Student: The target is an RNA polymerase sigma factor from Eubacteriales, with this sequence: MEQTVYQQLTDYLVAHQEDFYRLAFSYVKNRDAALDVVQESIVKALAKADTVRRPEYIKTWFYRILLNESMNHYRRTRRLVPLEDAAPEAADPRGDPAERLDLYDAIERLEPREQAVIRLRFFEDMKLEEIARVTSTNLNTVKSRLYKSLRKLRELTGEEC

The starting design is a 63-residue minibinder: MTAEELAEKLEAIYKAVGPENYGETFLEALEALVDALMQTDSKETKEEMLKAYKEFFRSVYRR

This is the structural model for those sequences.
Amino acid sequence: MEQTVYQQLTDYLVAHQEDFYRLAFSYVKNRDAALDVVQESIVKALAKADTVRRPEYIKTWFYRILLNESMNHYRRTRRLVPLEDAAPEAADPRGDPAERLDLYDAIERLEPREQAVIRLRFFEDMKLEEIARVTSTNLNTVKSRLYKSLRKLRELTGEEC
Amino acid sequence: MTAEELAEKLEAIYKAVGPENYGETFLEALEALVDALMQTDSKETKEEMLKAYKEFFRSVYRR
């Protein structure tokens, strides 16, 4: 019986449900779908709770599940462009302030892994080391994606944001 | 406890809390699920409980 893992997970999930909803909603833009993503993520986490070896990493471990579920629902409602031109029209360098994209619209023009870094960093206020764990990559890759993403967002919004 | 008994308990929580208070329903439903999981050693029963929990939230909050 792994009461400490289950109890720590339960406490964490209850305390942060609004954070989870915010991330899911940023992907699916629909209240009912965002709630479903959060609940599906909770079910997956509880099914795998016995595999948690380091309870102090529950946060990044759960966010990894939540991010994957959010992205899966996002793909089902939208078609991901496989080419580098995923944002050729969204990367209009001549955007003027009166015609600039909303930040949320600009984020959707980024590649999926870039979107994840931006959302985790700025909507969830997650540290870069934690983002590396959530996204299953290393710190240098997170820094590179963040830098590239910010450059693309500046071009898409037409300003220094 | 069986998955059917858990589903009945979740329904009772929903009725007692009311449809407007998702946060309180979530808290009580999650605690009920976790208590049931900790009292059960069978993988099949745990999977059935997780399925019942997910279906409960779909039936009452997602149309």
């Amino acid at each position: 019986m792994e009461q400490t893992v289950y109890q720590q997970l339960t406490d964490y999930l209850v305390a942060h449900q609004e954070d989870f909803y915010r991330l899911a909603f940023s992907y699916v833009k629909n209240r009912d779908a965002a709630l479903d993503v959060v609940q599906e993520s909770i079910v997956k986490a509880l099914a795998k709770a016995d595999t948690v070896r380091r309870p102090e990493y529950i946060k990044t471990w759960f966010y990894r599940i939540l991010l994957n579920e959010s992205m899966n629902h996002y793909r089902r409602t939208r078609r991901l462009v496989p080419l580098e031109d995923a944002a050729p029209e969204a990367a209009d360098p001549r955007g003027d302030p009166a015609e600039r994209l909303d930040l949320y619209d600009a984020i959707e023009r980024l590649e999926p892994r870039e979107q994840a870094v931006i959302r985790l960093r700025f909507f969830e206020d997650m540290k870069l080391e934690e983002i590396a764990r959530v996204t299953s990559t290393n710190l240098n890759t997170v820094k590179s994606r963040l830098y590239k993403s910010l450059r693309k967002l500046r071009e898409l919004t037409g300003e220094e944001c | 406890m069986t998955a059917e008994e858990l589903a009945e308990k979740l329904e009772a929580i929903y009725k007692a809390v009311g449809p407007e208070n998702y946060g309180e329903t979530f808290l009580e439903a999650l605690e009920a699920l976790v208590d049931a999981l900790m009292q059960t050693d069978s993988k099949e029963t745990k999977e059935e409980m997780l399925k019942a929990y997910k279906e409960f939230f779909r039936s009452v909050y997602r149309r």

Where do they meet?

Tutor: The complexes here are computer models, and every binding outcome is predicted from them rather than measured. The binder uses its second and third helices against a largely helical site. On helix 2, F26, L27, L30, L33, V34, L37 and M38 cover a mostly nonpolar stretch that includes target Y6, T10, L13, V14, I42 and L46. From helix 3, L50 rests against target V43, L46 and A47. Four binder aromatics, Y22, F26, Y53 and F57, surround target Q39, and binder R58 forms salt bridges with target D36 and E40.

Student: Call the best design so far the incumbent, and compare each mutant with it. What do the binder replacements F26M and K46F do to the strength of the complex?

Tutor: They are predicted to weaken it. Binder F26 lies against target V14, Q17, Q39 and I42, whereas binder K46 only grazes target Y6 and D50. The mutant has no reliable bound model. Losing the broad ring at 26 is a plausible cause, but the two replacements cannot be separated.

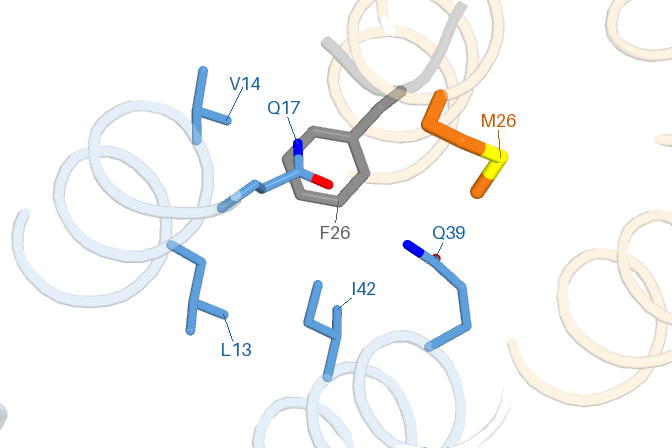
Binder F26M beside target L13, V14, Q17, Q39 and I42, with the old side chain gray, the new one orange and target residues blue. Here and below, any dashes link polar atoms that lie close in one sampled model; the text counts only contacts that most of the models share.

Student: How would T25L with E31T change the interaction with the target?

Tutor: It would strengthen it, according to the prediction, so this mutant becomes the incumbent. Binder E31 brushes target T10, while T31 makes no lasting contact, and neither does either residue at position 25. Elsewhere, binder Y61 gains a hydrogen bond to the backbone of target L35 and packing against target D36. The benefit may be indirect, since contacts at the replaced positions don't explain it.

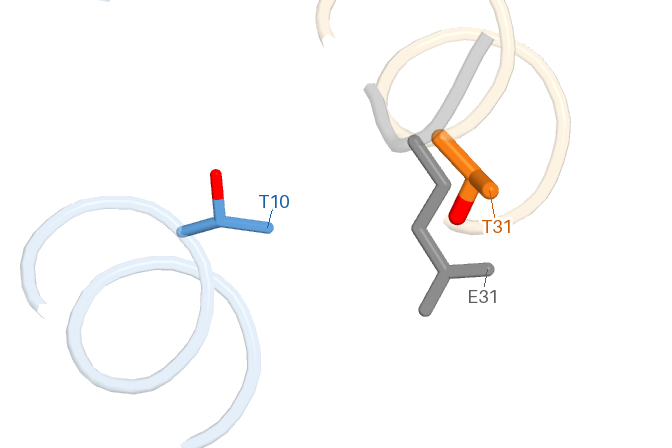
Binder E31T near target T10.

Student: What happens to binding in the F57L mutant?

Tutor: It is predicted to drop sharply. Binder F57, on helix 3, rests against target Q39, and with leucine there the binder cannot be placed with confidence. A flat ring probably covers the glutamine side chain in a way that a smaller, branched one cannot.

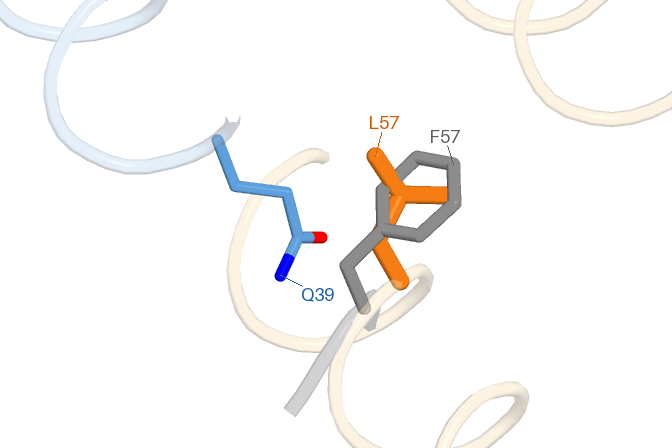
Binder F57L beside target Q39.

Student: If you tried Y22F and F57T together, what would you anticipate?

Tutor: A large decline in predicted binding. Binder Y22 leans on target L35 and hydrogen-bonds to target Q39. Phenylalanine lacks the hydroxyl for that bond, and threonine at 57 removes a ring from beside the same glutamine. No dependable pose emerges, so the cost of the hydroxyl alone is unknown.

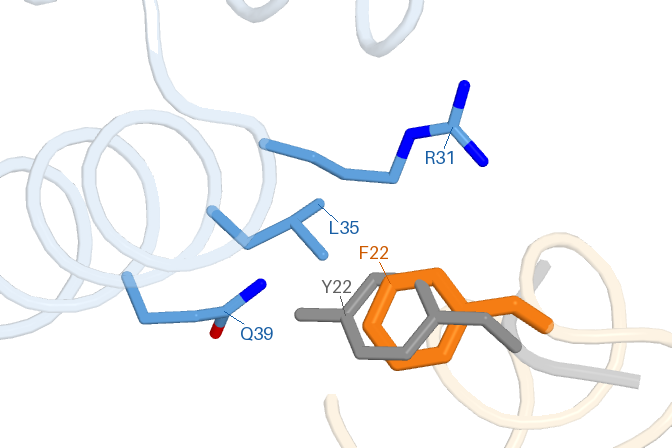
Binder Y22F with target R31, L35 and Q39.

Student: In deciding what to keep, should I expect Y61Q to bind worse than the incumbent?

Tutor: No, it is predicted to bind better, and it is carried forward. On helix 3, Y61 hydrogen-bonds to the backbone of target L35 and sits against target L35 and D36. Glutamine bonds to the backbone of target D32 instead. A slimmer, flexible polar side chain may suit this acidic edge of the site.

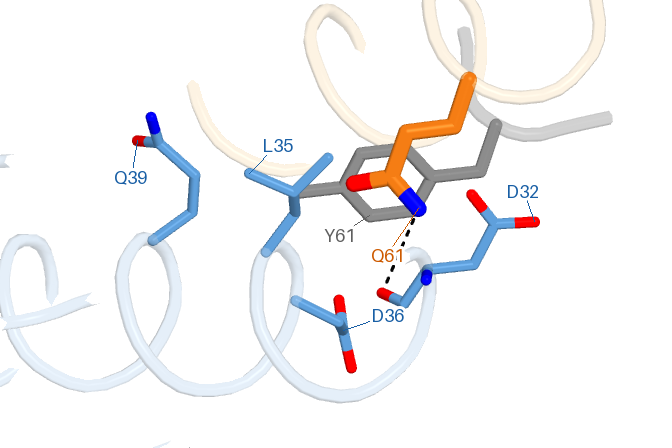
Binder Y61Q among target D32, L35, D36 and Q39.

Student: What do L37A and F57Q do to the strength of the complex?

Tutor: They weaken it greatly in the prediction, leaving no trustworthy pose. Binder L37 reaches target Y6 and L46, a span that alanine is probably too short to cover. F57Q also takes the ring away from target Q39. Two separate parts of the interface are altered, and either could account for the result.

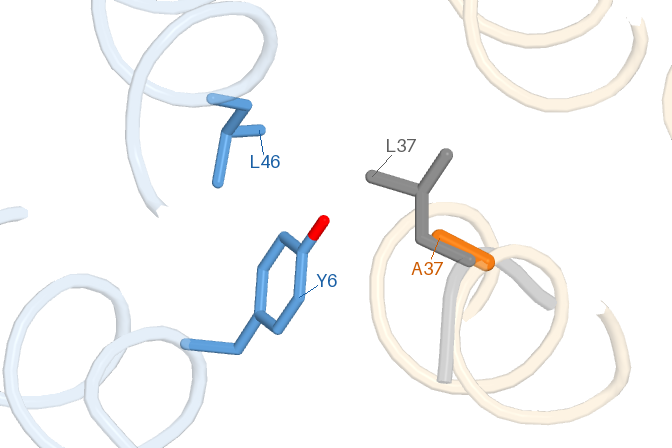
Binder L37A, with the mutant laid onto the earlier design's pose, near target Y6 and L46.

Student: How would F57Q change the interaction when paired with Q61K?

Tutor: The pair is expected to weaken it severely. In the incumbent, F57 covers target Q39 and Q61 bonds to the backbone of target D32, but the mutant's placement is too uncertain to assign contacts. Lysine might seem a natural partner for target D32 and D36, yet any attraction it offers fails to rescue this combination.

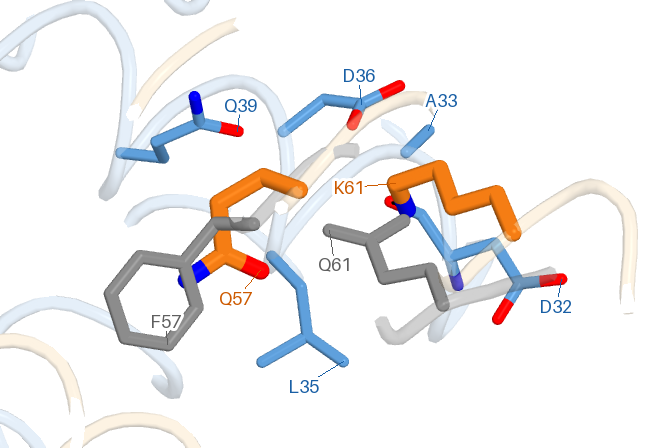
Binder Q61K and F57Q with target D32, A33, L35, D36 and Q39.

Student: What happens to binding with L37F and Y53F?

Tutor: Predicted binding falls a long way, and no convincing complex forms. Binder Y53 touches target Q39 and V43 and hydrogen-bonds to Q39, a bond phenylalanine cannot make. At binder position 37, a bulkier ring may crowd target Y6 and L46. Both replacements look conservative, but preserving hydrophobic character need not preserve fit.

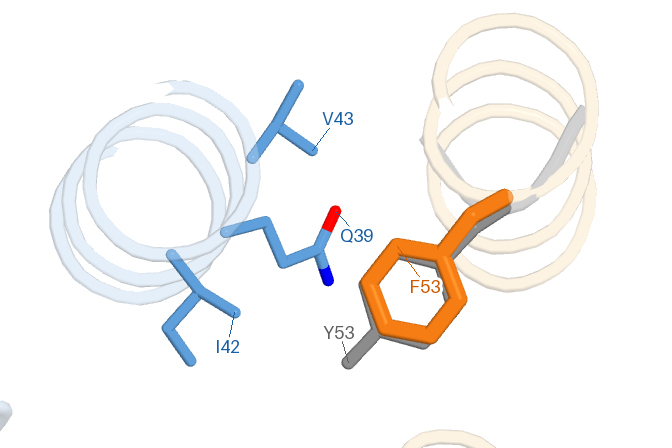
Binder Y53F beside target Q39, I42 and V43.

Student: What would you anticipate from F26I together with L50K?

Tutor: A steep decline in computed binding, with no reliable pose. Isoleucine is shorter than binder F26 and branches near the backbone, so it probably cannot stretch from target V14 to Q39. L50K puts a charge where leucine meets the nonpolar target residues V43, L46 and A47. Burying a charge without a partner is usually costly, though each replacement's share is unresolved.

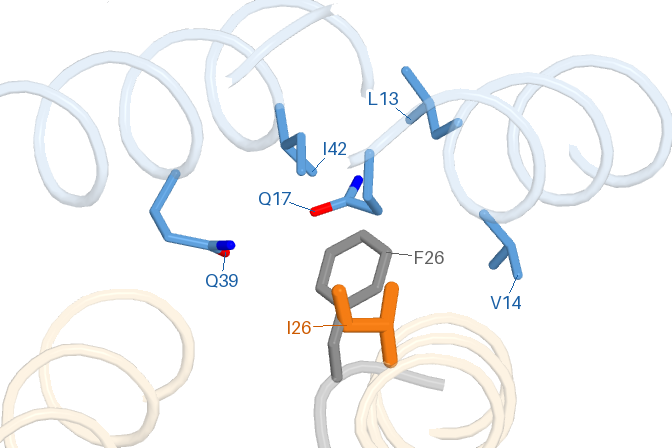
Binder F26I among target L13, V14, Q17, Q39 and I42.

Student: Should the L27A mutant bind worse than the incumbent?

Tutor: No, it should bind better by the prediction, and it joins T25L, E31T and Y61Q in the incumbent. Alanine still touches target V14, as leucine does, and the neighbouring binder F26 gains contact with target L13. Perhaps the smaller side chain lets helix 2 settle more snugly against the target.

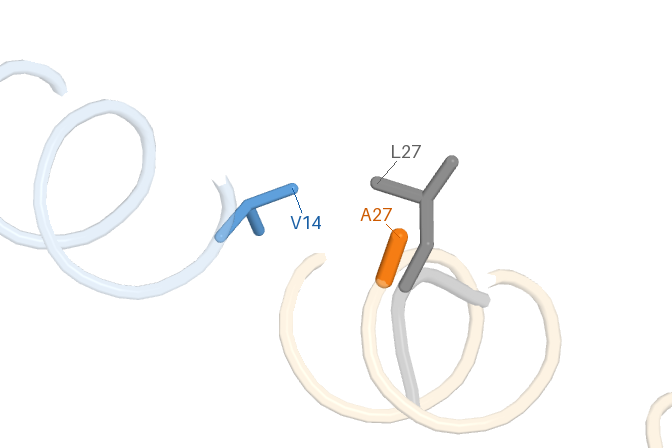
Binder L27A beside target V14.

Student: On this incumbent, what does F57L do to the strength of the complex?

Tutor: It weakens the modelled complex, though less drastically than on the earlier background. Leucine keeps contact with target Q39, but binder F26 and Y53 lose their packing against that residue. Y53 also leaves target V43, which binder K54 now touches. This suggests that the ring at 57 helps hold its aromatic neighbours in position.

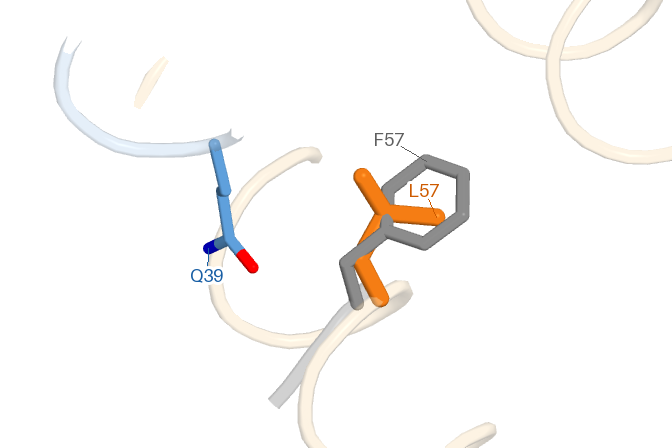
Binder F57L next to target Q39.

Student: How would L33K change the interaction?

Tutor: It would weaken it a great deal, the prediction says. Binder L33 sits against target L46, which binder V34, L37 and L50 also contact. The lysine mutant has no credible bound arrangement, probably because its charged group would have to shed water to enter this hydrophobic cluster.

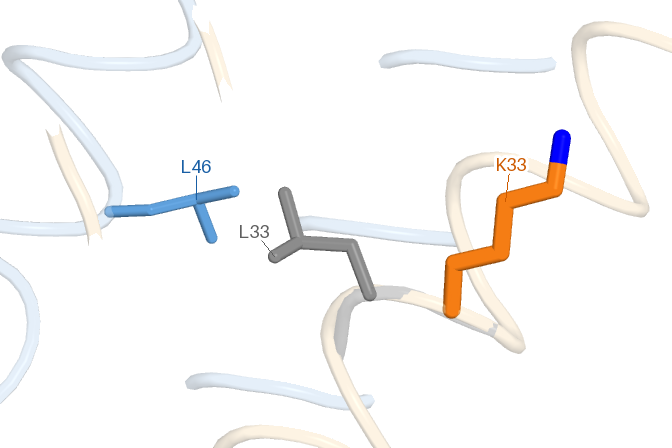
Binder L33K, with the mutant laid onto the earlier design's pose, beside target L46.

Student: What happens to binding in the Q61R mutant?

Tutor: It is predicted to stay about level, so the incumbent keeps Q61. In the current model, that glutamine hydrogen-bonds to target D36 and the backbone of target D32, and touches target L35. Arginine lies against both aspartates and forms a salt bridge with D36. One set of polar contacts seems to be traded for another of similar worth.

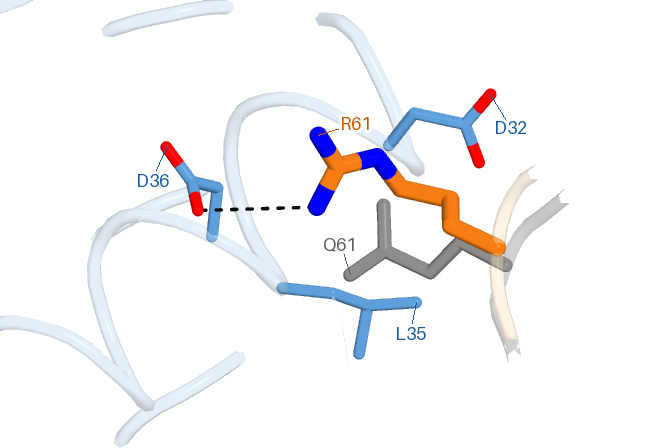
Binder Q61R with target D32, L35 and D36.

Student: If you tried Y22Q with L30T, what outcome would you expect?

Tutor: A large decline in predicted binding. Binder Q22 only skims target Q17 and R31, giving up tyrosine's hold on target L35 and Q39. Binder L30 fits against target T10 and L13, whereas threonine hardly reaches T10. Binder V34 picks up target T10, but binder F26 loses target L13 and binder Y53 loses its packing on target Q39. Together, the smaller polar residues appear to loosen the interface beyond their own positions.

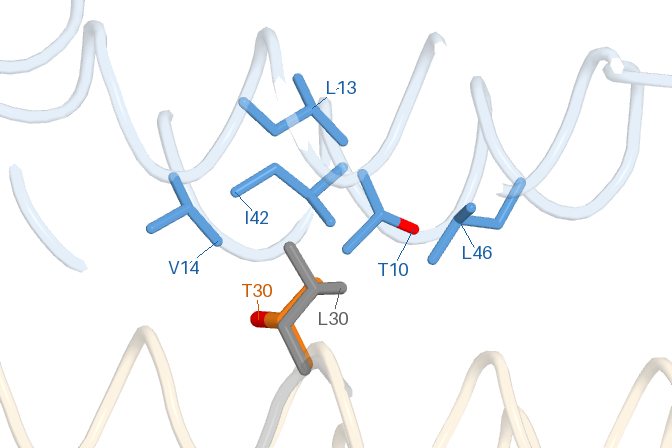
Binder L30T among target T10, L13, V14, I42 and L46.

Student: Should Y53F with K54Q bind worse than the incumbent?

Tutor: Yes, it is predicted to be worse. Binder F53 lacks the hydrogen bond to target Q39 and only brushes target Q39, I42 and V43. Binder K54 has a salt bridge with target E40, which neutral glutamine reduces to a glancing contact. Binder F26 also slips from target L13 and Q39, and binder L37 from target L46. Either lost polar interaction could contribute.

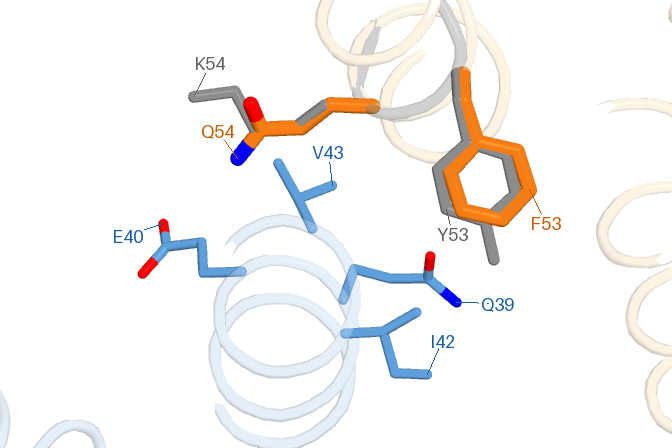
Binder Y53F and K54Q with target Q39, E40, I42 and V43.

Student: What does Y53E alone do to the strength of the complex?

Tutor: It weakens it in the model. Glutamate scarcely reaches target Q39, and tyrosine's hydrogen bond there and its packing on target V43 are gone. Binder Y22 also loses its bond to Q39, and binder F26 its contacts with target L13 and Q39. Being able to hydrogen-bond is apparently not enough without the ring's reach and surface, and a negative charge near target E40 may be unwelcome too.

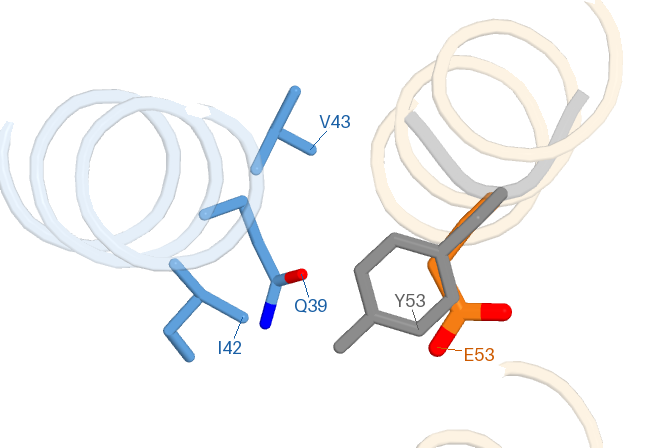
Binder Y53E beside target Q39, I42 and V43.

Student: How would R58K change the interaction?

Tutor: The prediction shows essentially no change, so the incumbent stands. Although binder R58 makes salt bridges in the starting design, here it only grazes target D36, and lysine does the same. The replacement keeps the positive charge and seems to have little to disturb.

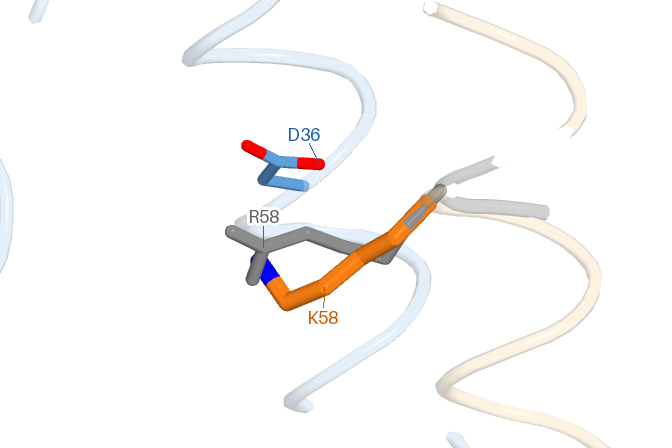
Binder R58K near target D36.

Student: Which design comes out best overall?

Tutor: The one carrying T25L, L27A, E31T and Y61Q, which has a confidently modelled interface and is predicted to bind far better than the start. Its sequence is: MTAEELAEKLEAIYKAVGPENYGELFAEALTALVDALMQTDSKETKEEMLKAYKEFFRSVQRR

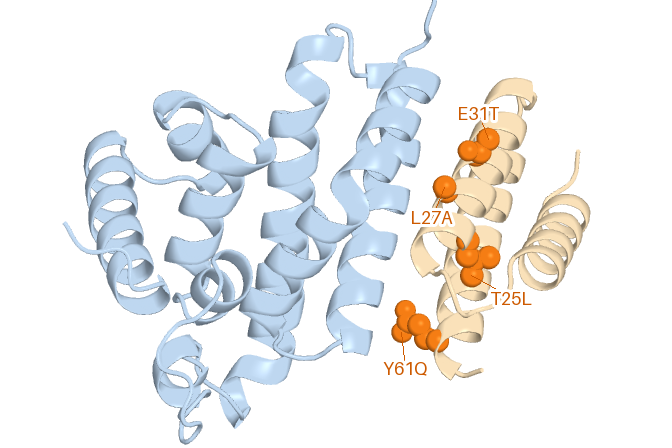
The whole final complex, with the target pale blue, the binder pale orange and the side chains that differ from the start as orange spheres.

Student: So what does this target want from a binder?

Tutor: The predictions favor an aromatic cluster around target Q39, made of binder Y22, F26, Y53 and F57, with both tyrosines supplying hydrogen bonds. Single replacements support F57 and Y53 directly, while the evidence for Y22 and F26 comes from paired ones. They also favor nonpolar side chains at binder L30, L33, V34, L37 and L50, covering the patch from target Y6 and L13 to V43 and L46.

Around that core, alanine is preferred to leucine at binder position 27, opposite target V14. At the acidic edge, glutamine or arginine serves at binder 61, arginine or lysine at 58, and binder K54 pairs with target E40. Binder L25 and T31 help as a pair without steady contacts of their own. The predictions argue against removing rings from around target Q39 or putting charge into the hydrophobic patch and, less certainly, against dropping the tyrosine hydroxyls or resizing the leucines at binder 30 and 37.